Target, a bacterial glycosyltransferase family 2 protein: MKISVCIIAYNEEKNIAAAVETVAWADEILVVDSGSTDQTREIAELHGAKIIVQKWLGFAKQKQFAVDKAEHNWVLSLDADERISTKLRYEIQHLKLVSGKDLADGYKLPRLSFYMNRPIRHGSWYPDWQLRFFNRTKGAWKNVLIHESFQMETGARVEKLTGDILHYSIENAAHHHKIIGERYAPLAARQMFEGGRQTTPLKIMTAGLTTFLQTYILKVGFLDGLPGFVIARFAAHHAFLKHLFLWEMQRTGKCETPRAEHEIEKQKQTTEAKTKIQNPKSKM

Starting design, an 87-residue minibinder: SDEELLAVLDELTEVLKELAPLLAKFSKKSSDEEFEKQYKKFEKIAYEILELIAEAEAEDDDIDIKAVEKFIKEIEDFIEEIEEKLN

Co-folded model of the target and the binder:
Amino acid sequence: MKISVCIIAYNEEKNIAAAVETVAWADEILVVDSGSTDQTREIAELHGAKIIVQKWLGFAKQKQFAVDKAEHNWVLSLDADERISTKLRYEIQHLKLVSGKDLADGYKLPRLSFYMNRPIRHGSWYPDWQLRFFNRTKGAWKNVLIHESFQMETGARVEKLTGDILHYSIENAAHHHKIIGERYAPLAARQMFEGGRQTTPLKIMTAGLTTFLQTYILKVGFLDGLPGFVIARFAAHHAFLKHLFLWEMQRTGKCETPRAEHEIEKQKQTTEAKTKIQNPKSKM
Amino acid sequence: SDEELLAVLDELTEVLKELAPLLAKFSKKSSDEEFEKQYKKFEKIAYEILELIAEAEAEDDDIDIKAVEKFIKEIEDFIEEIEEKLN
């Protein structure tokens, strides 16, 4: 079995070296760059990646473009801010020795996110199963709701590996707070509203509490220390905002984003879509 | 009243926030067996709280404020027990 690693990237000069280095064992490393203005391409090429420049097509289509340009049918898809663990490397290298009948068509890999410089192994963030190692002839990247995923064809066999994809998506608490308030909560509320979902004043009052209980206590987020607590507090805030925004949409019958936020996001998507092609929080 | 309900839900939230770091600290300082024993006591309370809220939501009913006050006291007693074991 020969393996192509596919990475999509835009302005990831700080992350791309580490990503490529953890997959140096692959038979091909392909980086599809959406027009980076920093050192992303130069650093990736220095570390042994083949570079293709391709204008941004959207997350699913960009990832599918990378898969289509790969030399080999077995593909490991990574984001530019991800790396593979040593355990995952050995598991994949072992699969190169497995006979065809014992080989699945695709493999889900757990993604381990870091927050406040600690691995987050509990709460709602782990395990985060990602179908990232697959036979490309058995599926395709598609949009599912507001995220993209590789969808296997009917009847394909999918198994799980235990080694982690390492994910470094959240810079700091201010960044986390901003993304929840400006992107995640409004988008989730919009999706719920367009789907005919309704909320109530009681739900607004309880959503934060129930989410905190579920994440921090029942999913043992407290085992992740202070980062686990902060994550649970932000998850509670996200749930509260989502229901509050949905309730407002119900009362007005309108699904509006604030004009300034909408225009900023629209301008950023045209120019900065290239810097946000690996938006860590939208994939969670 | 809605004001009364908000006040008790806020109080419940505050005691849960107080308990949370104590559980994290206790998990590091206690044996796995001792931690599991104490955690199971609270896990039962957490499920009862979620059930109370889910039943009220499903029937479009008010939450029983006296039941919430009972949960608050149970959590406060549990906090005291954990604090004593940490000292």
């Amino acid at each position: 079995m020969k393996i192509s690693v596919c990475i999509i990237a835009y302005n990831e000069e700080k992350n791309i070296a580490a990503a490529v280095e953890t997959v140096a064992w692959a038979d091909e490393i392909l980086v599809v760059d959406s027009g980076s203005t920093d050192q992303t391409r130069e650093i990736a090429e220095l570390h042994g990646a083949k570079i293709i420049v391709q204008k941004w097509l959207g997350f699913a289509k960009q990832k599918q473009f990378a898969v289509d340009k790969a030399e080999h049918n077995w593909v490991l898809s990574l984001d530019a801010d991800e790396r593979i663990s040593t355990k995952l490397r050995y598991e994949i290298q072992h699969l190169k020795l497995v006979s065809g009948k014992d080989l699945a068509d695709g493999y889900k890999l757990p993604r381990l996110s870091f927050y406040m410089n600690r691995p987050i192994r509990h709460g709602s963030w782990y395990p985060d199963w990602q179908l990232r190692f697959f036979n490309r002839t058995k599926g395709a990247w598609k949009n599912v709701l507001i995220h993209e995923s590789f969808q296997m064809e009917t009847g394909a066999r999918v198994e799980k590996l235990t080694g982690d994809i390492l994910h470094y998506s959240i810079e700091n608490a201010a960044h986390h707070h901003k993304i929840i308030g400006e992107r995640y909560a409004p988008l989730a509320a919009r999706q719920m509203f367009e789907g005919g979902r309704q909320t109530t004043p009681l739900k607004i009052m309880t959503a934060g509490l129930t989410t905190f209980l579920q994440t921090y206590i029942l999913k043992v987020g407290f085992l992740d220390g202070l980062p686990g607590f902060v994550i649970a507090r932000f998850a509670a805030h996200h749930a509260f905002l989502k229901h509050l925004f949905l309730w407002e949409m119900q009362r007005t019958g309108k699904c509006e984003t604030p004009r300034a936020e909408h225009e900023i996001e629209k301008q950023k998507q045209t120019t900065e879509a290239k810097t946000k092609i690996q938006n860590p929080k939208s994939k969670m | 009243s809605d004001e009364e309900l908000l006040a008790v839900l806020d109080e419940l939230t505050e005691v849960l926030k107080e308990l949370a770091p104590l559980l994290a600290k206790f998990s590091k300082k206690s044996s796995d067996e001792e931690f599991e024993k104490q955690y199971k006591k609270f896990e039962k309370i957490a499920y009862e709280i979620l059930e109370l809220i889910a039943e009220a939501e499903a029937e479009d009913d008010d939450i029983d404020i006296k039941a919430v006050e009972k949960f608050i006291k149970e959590i406060e007693d549990f906090i005291e027990e954990i604090e004593e074991k940490l000292n």

The site is a mostly helical, hydrophobic stretch of the target, running from L202 and M205 through L213, I217 and L218 to F222 and F229. The binder covers it with helices 1 and 2 and a loop. All structures and binding effects here are predicted by computation, and none is measured. Each variant is made from the incumbent, the best design so far, and compared with it.

The first variant combines K17M and F35W. Binder K17, on helix 1, lies against the like-charged target R233, and F35, on helix 2, touches target F222. Predicted affinity is essentially unchanged, and the starting design stays. M17 reaches target F212 and F229 as well as R233, while W35 keeps F222. Removing the charge and adding nonpolar contact bring no net benefit in this pairing.

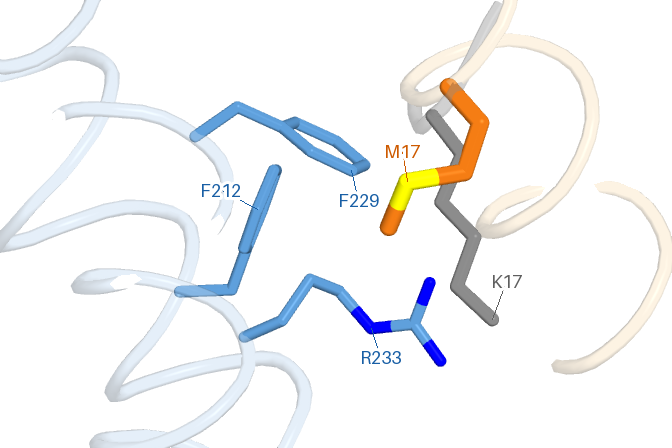
K17M beside target F212, F229 and R233, with the old side chain gray, the new one orange and target residues blue. Dashes in these pictures mark polar contacts in a single prediction; only those that persist from model to model count as bonds in the text.

Next come A46I, Y47Q and I63V. Binder A46 and Y47, on helix 2, both touch target L218, and loop residue I63 touches target L202. Predicted affinity decreases. I46 extends to target L213 and I217, and Q47 and V63 keep their partners. Helix 1 gains contacts near its start, but binder A20 loses target F229 and I49 loses target L213. The smaller side chains at 47 and 63 may bury less surface, though no single mutation can be blamed.

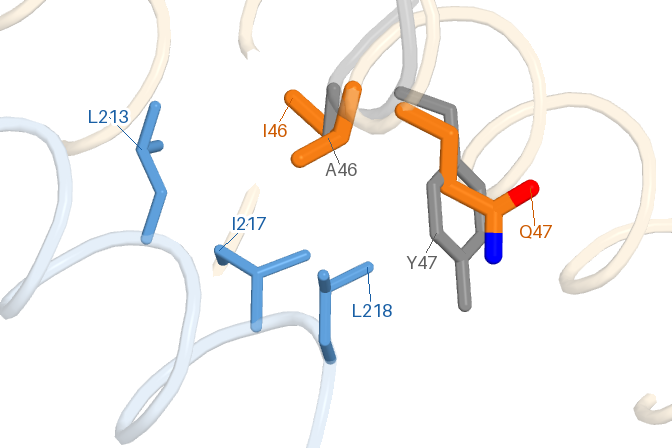
A46I and Y47Q with target L213, I217 and L218.

L6V and L9K alter the start of helix 1, where L6 rests on target M205 and L9 grazes target M205, T206 and L209. The pair is predicted to destabilize the complex greatly. No reliable bound arrangement emerges, plausibly because a charge now faces a largely nonpolar patch while its neighbor is shortened.

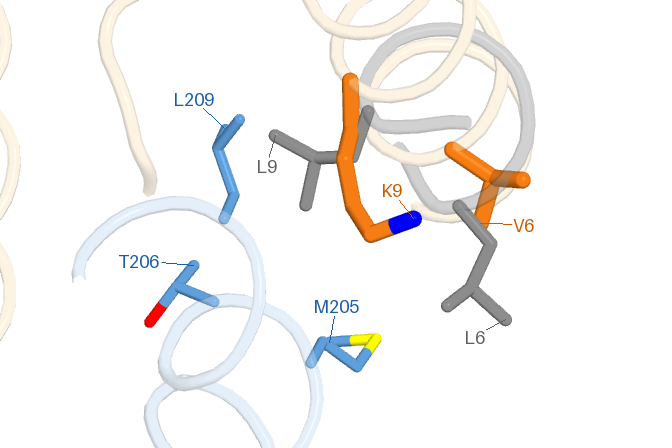
L9K and L6V with target M205, T206 and L209.

K17T revisits the lysine beside target R233, and F42S replaces a helix 2 ring that lies on target I217. Predicted affinity increases, and this variant becomes the incumbent. T17 touches target F229, S42 only brushes I217, and binder L5 picks up target M205. Relief of charge repulsion may help, but the K17M variant also removed that charge without gain, so threonine's smaller size or the loss of bulk at 42 may matter too.

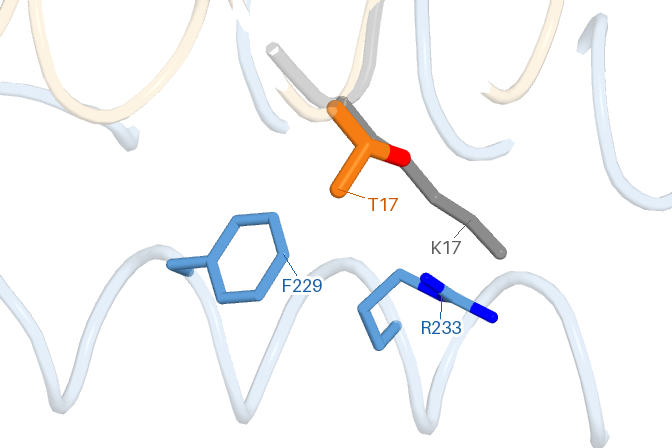
K17T with target F229 and R233.

A20K, E43V and I53L are tried on this background. Binder A20, on helix 1, touches target Y216. On helix 2, E43 touches target L218, and I53 meets target T206 and T210. By the model, the variant is far less likely to bind, and its placement is too uncertain to give contacts. A long, charged lysine may fit poorly among the target's aromatic rings, though either other mutation could contribute.

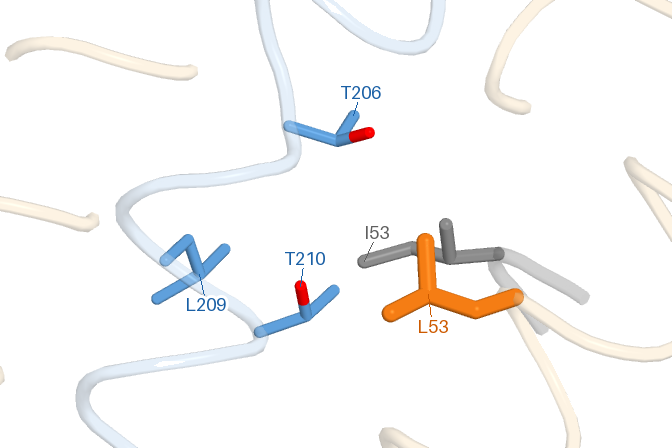
I53L laid onto the earlier design's pose, with target T206, L209 and T210.

I63E, alone, changes the loop isoleucine that sits on target L202. The predicted effect is strongly negative, and the model finds no dependable way to seat the binder. The likely reason is that a carboxylate, which is costly to remove from water, cannot replace a hydrocarbon against leucine.

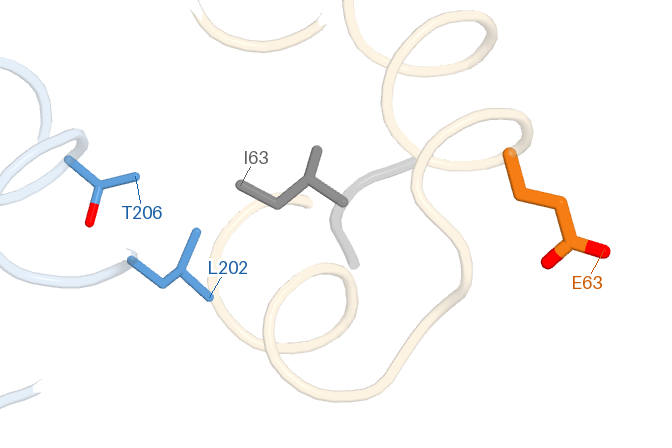
I63E laid onto the earlier design's pose, with target L202 and T206.

A20V, F35V and A46L change binder residues that touch target Y216, F222 and L218, respectively. This variant is expected to be a much weaker binder. V20 adds target I217 and F222, and L46 adds target L213 and I217, yet binder positions 23, 24 and 35 all lose F222. Extra bulk at 20 and less at 35 may disrupt the cluster around that ring.

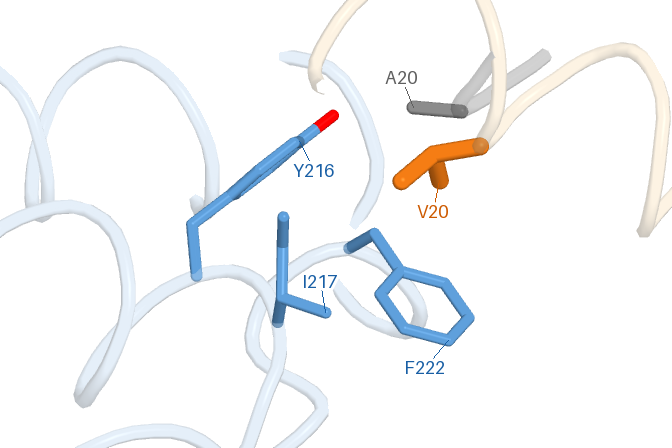
A20V with target Y216, I217 and F222, the old binder laid onto the new pose.

Another variant carries L9M, T17V and L50Q. Binder L9 skims the patch around target L209, T17 touches target F229, and L50, on helix 2, lies across target T210 and L213. Predicted affinity decreases sharply, leaving no trustworthy model of the contacts. A polar amide at 50, in the middle of the hydrophobic face, is a reasonable suspect, but its effect is not isolated.

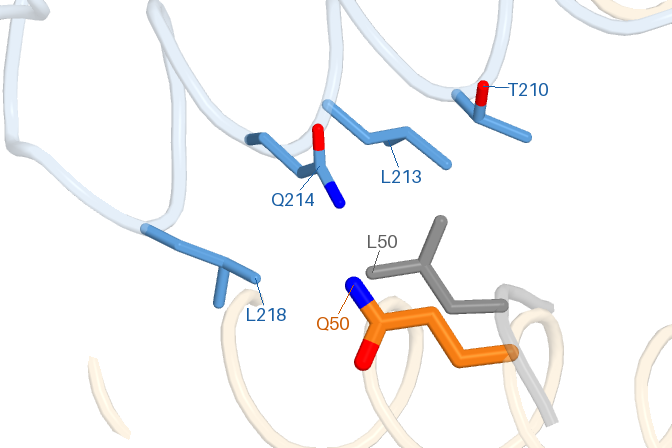
L50Q laid onto the earlier design's pose, with target T210, L213, Q214 and L218.

E57Q neutralizes a helix 2 glutamate that touches target L202 and K203 and hydrogen-bonds to target T206. The mutation is predicted to stabilize the complex and joins K17T and F42S in the incumbent. Q57 makes the same contacts, so they do not explain the gain. Perhaps a neutral amide keeps the hydrogen bond at a lower cost of burial beside L202.

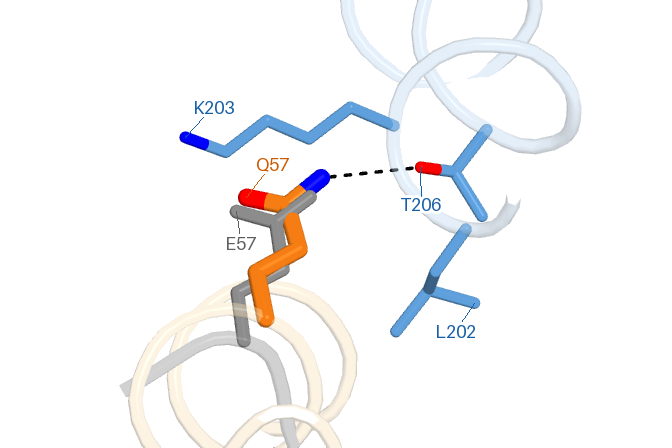
E57Q with target L202, K203 and T206.

L12Q, A20I and D61Y follow. Binder L12, on helix 1, lightly touches target L209, A20 now meets target Y216 and F222, and loop residue D61 just reaches target L202. The model rates this variant far less likely to bind and cannot settle on a bound geometry. Crowding at 20 would agree with the lysine and valine variants, although the lost hydrophobicity at 12 could also count.

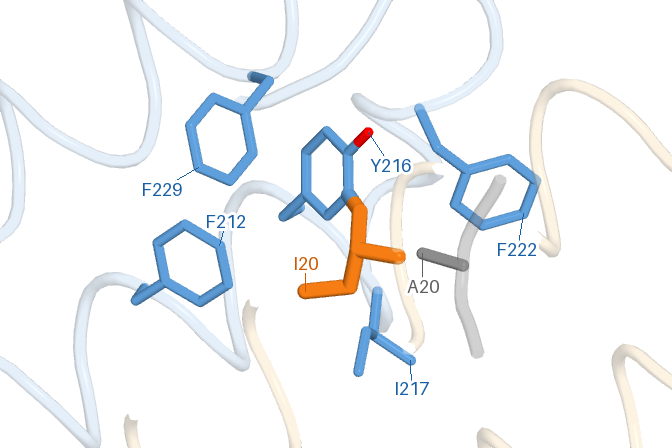
A20I with target F212, Y216, I217, F222 and F229.

Q57K replaces the glutamine that lies against target L202 and K203 and hydrogen-bonds to T206. A large decrease in predicted affinity follows. K57 retains those contacts, while binder A20 loses target F222 and Y39 loses a hydrogen bond to the backbone of target L218. A positive charge beside K203 is probably unfavorable, and neutral glutamine fares better here than either charged residue.

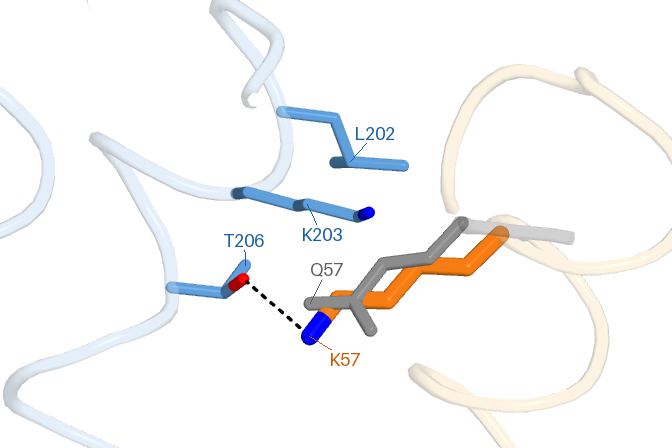
Q57K with target L202, K203 and T206.

L16A, K40N and Y47Q span both helices. Binder L16 rests on target L213, K40 has no lasting target partner, and Y47 touches target L218. The set is predicted to destabilize the complex severely. A16 hardly reaches L213, N40 stays off the target, and Q47 keeps L218. Some contacts form elsewhere, but binder A20 loses target F222. Shrinking two large side chains may leave the interface underfilled.

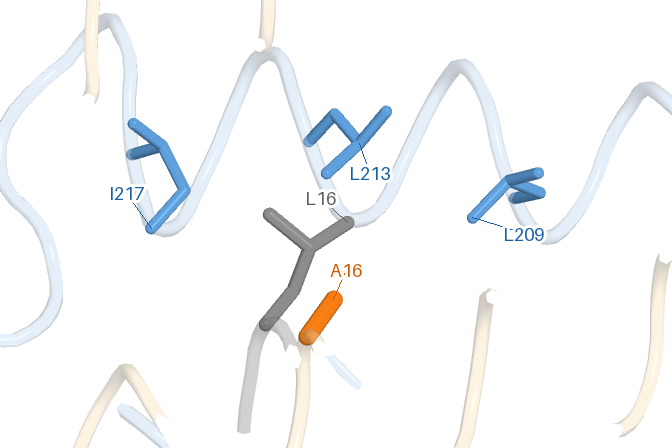
L16A with target L209, L213 and I217.

L16A appears again, with A20G and A46I. In the incumbent, L16 touches target L213, A20 touches target Y216 and F222, and A46 touches target L218. The predicted effect is positive, and all three mutations are carried forward. A16 and G20 make only glancing contacts, while I46 spans target L213, I217 and L218. Binder L12, L19 and P21 gain target L209, I217 and Y216, respectively. Smaller residues may let helix 1 settle closer as I46 fills the vacated space. L16A and A46I each also occur in a losing variant, which suggests that the combination matters.

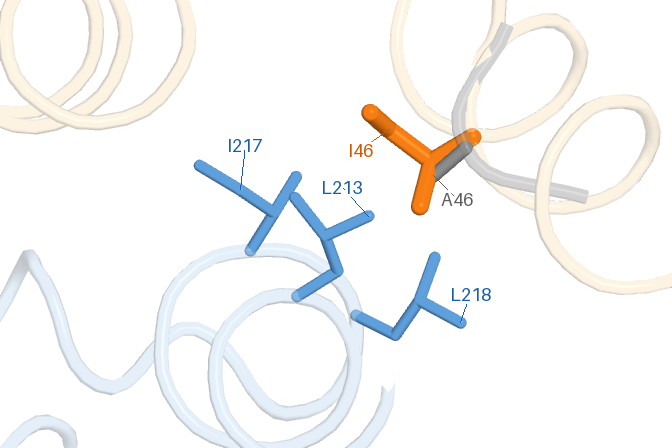
A46I with target L213, I217 and L218.

L5K and L23Y change helix 1 leucines that touch target M205 and F222, respectively. The result is expected to be a weaker binder, so the incumbent stays. Both new residues keep their partners, but binder D2 loses M205, A24 loses F222, and Y39 no longer lies against target I217. The added charge or the larger ring may displace neighboring contacts.

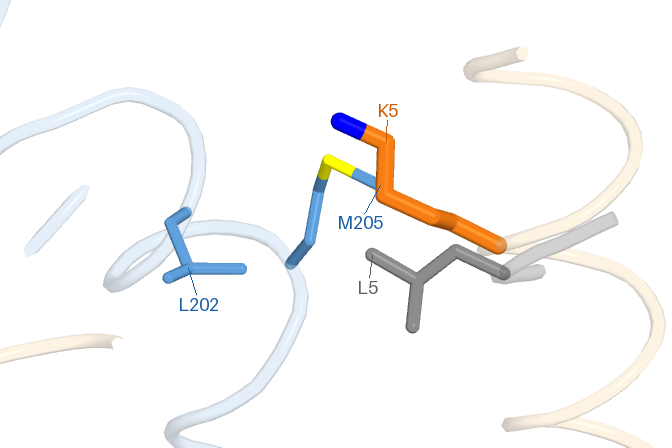
L5K with target L202 and M205.

The best design overall carries L16A, K17T, A20G, F42S, A46I and E57Q: SDEELLAVLDELTEVATELGPLLAKFSKKSSDEEFEKQYKKSEKIIYEILELIAEAQAEDDDIDIKAVEKFIKEIEDFIEEIEEKLN

Its predicted affinity is far higher than that of the starting design, and its interface is modelled with confidence.

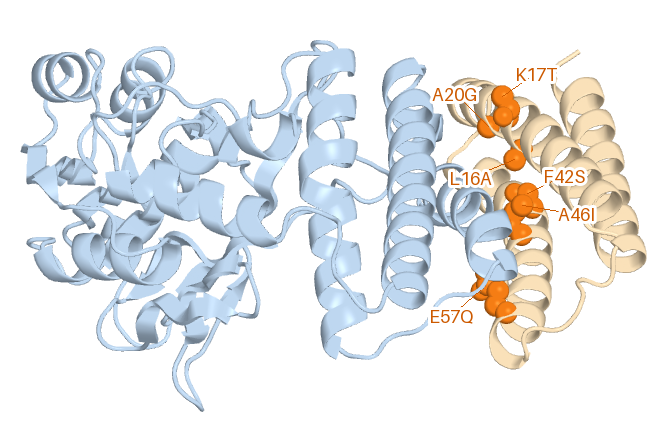
The whole final complex, with the target pale blue, the binder pale orange and side chains that differ from the start as orange spheres.

The predictions favor a continuous, closely fitted nonpolar face. Binder leucines 5, 6, 9 and 12 cover target M205 and L209, and I63 covers target L202. Binder L19, I46, Y47, L50 and I53 line the target helix from T206 to L218. Binder L23, A24, F35 and Y39 surround target F222, with Y39 also hydrogen-bonding to the backbone of target I217 and L218. Position 57 does best as neutral glutamine, hydrogen-bonded to target T206. Small residues at 16 and 20 are favored together with isoleucine at 46, as is threonine at 17 together with serine at 42.

The clearest things to avoid, by the model, are glutamate at 63 and lysine at 57. Combined mutations also argue, less directly, against anything larger than alanine at 20 and against charged or polar replacements along the hydrophobic face. An added contact is no guarantee of higher predicted affinity, particularly when the cluster around target F222 loosens.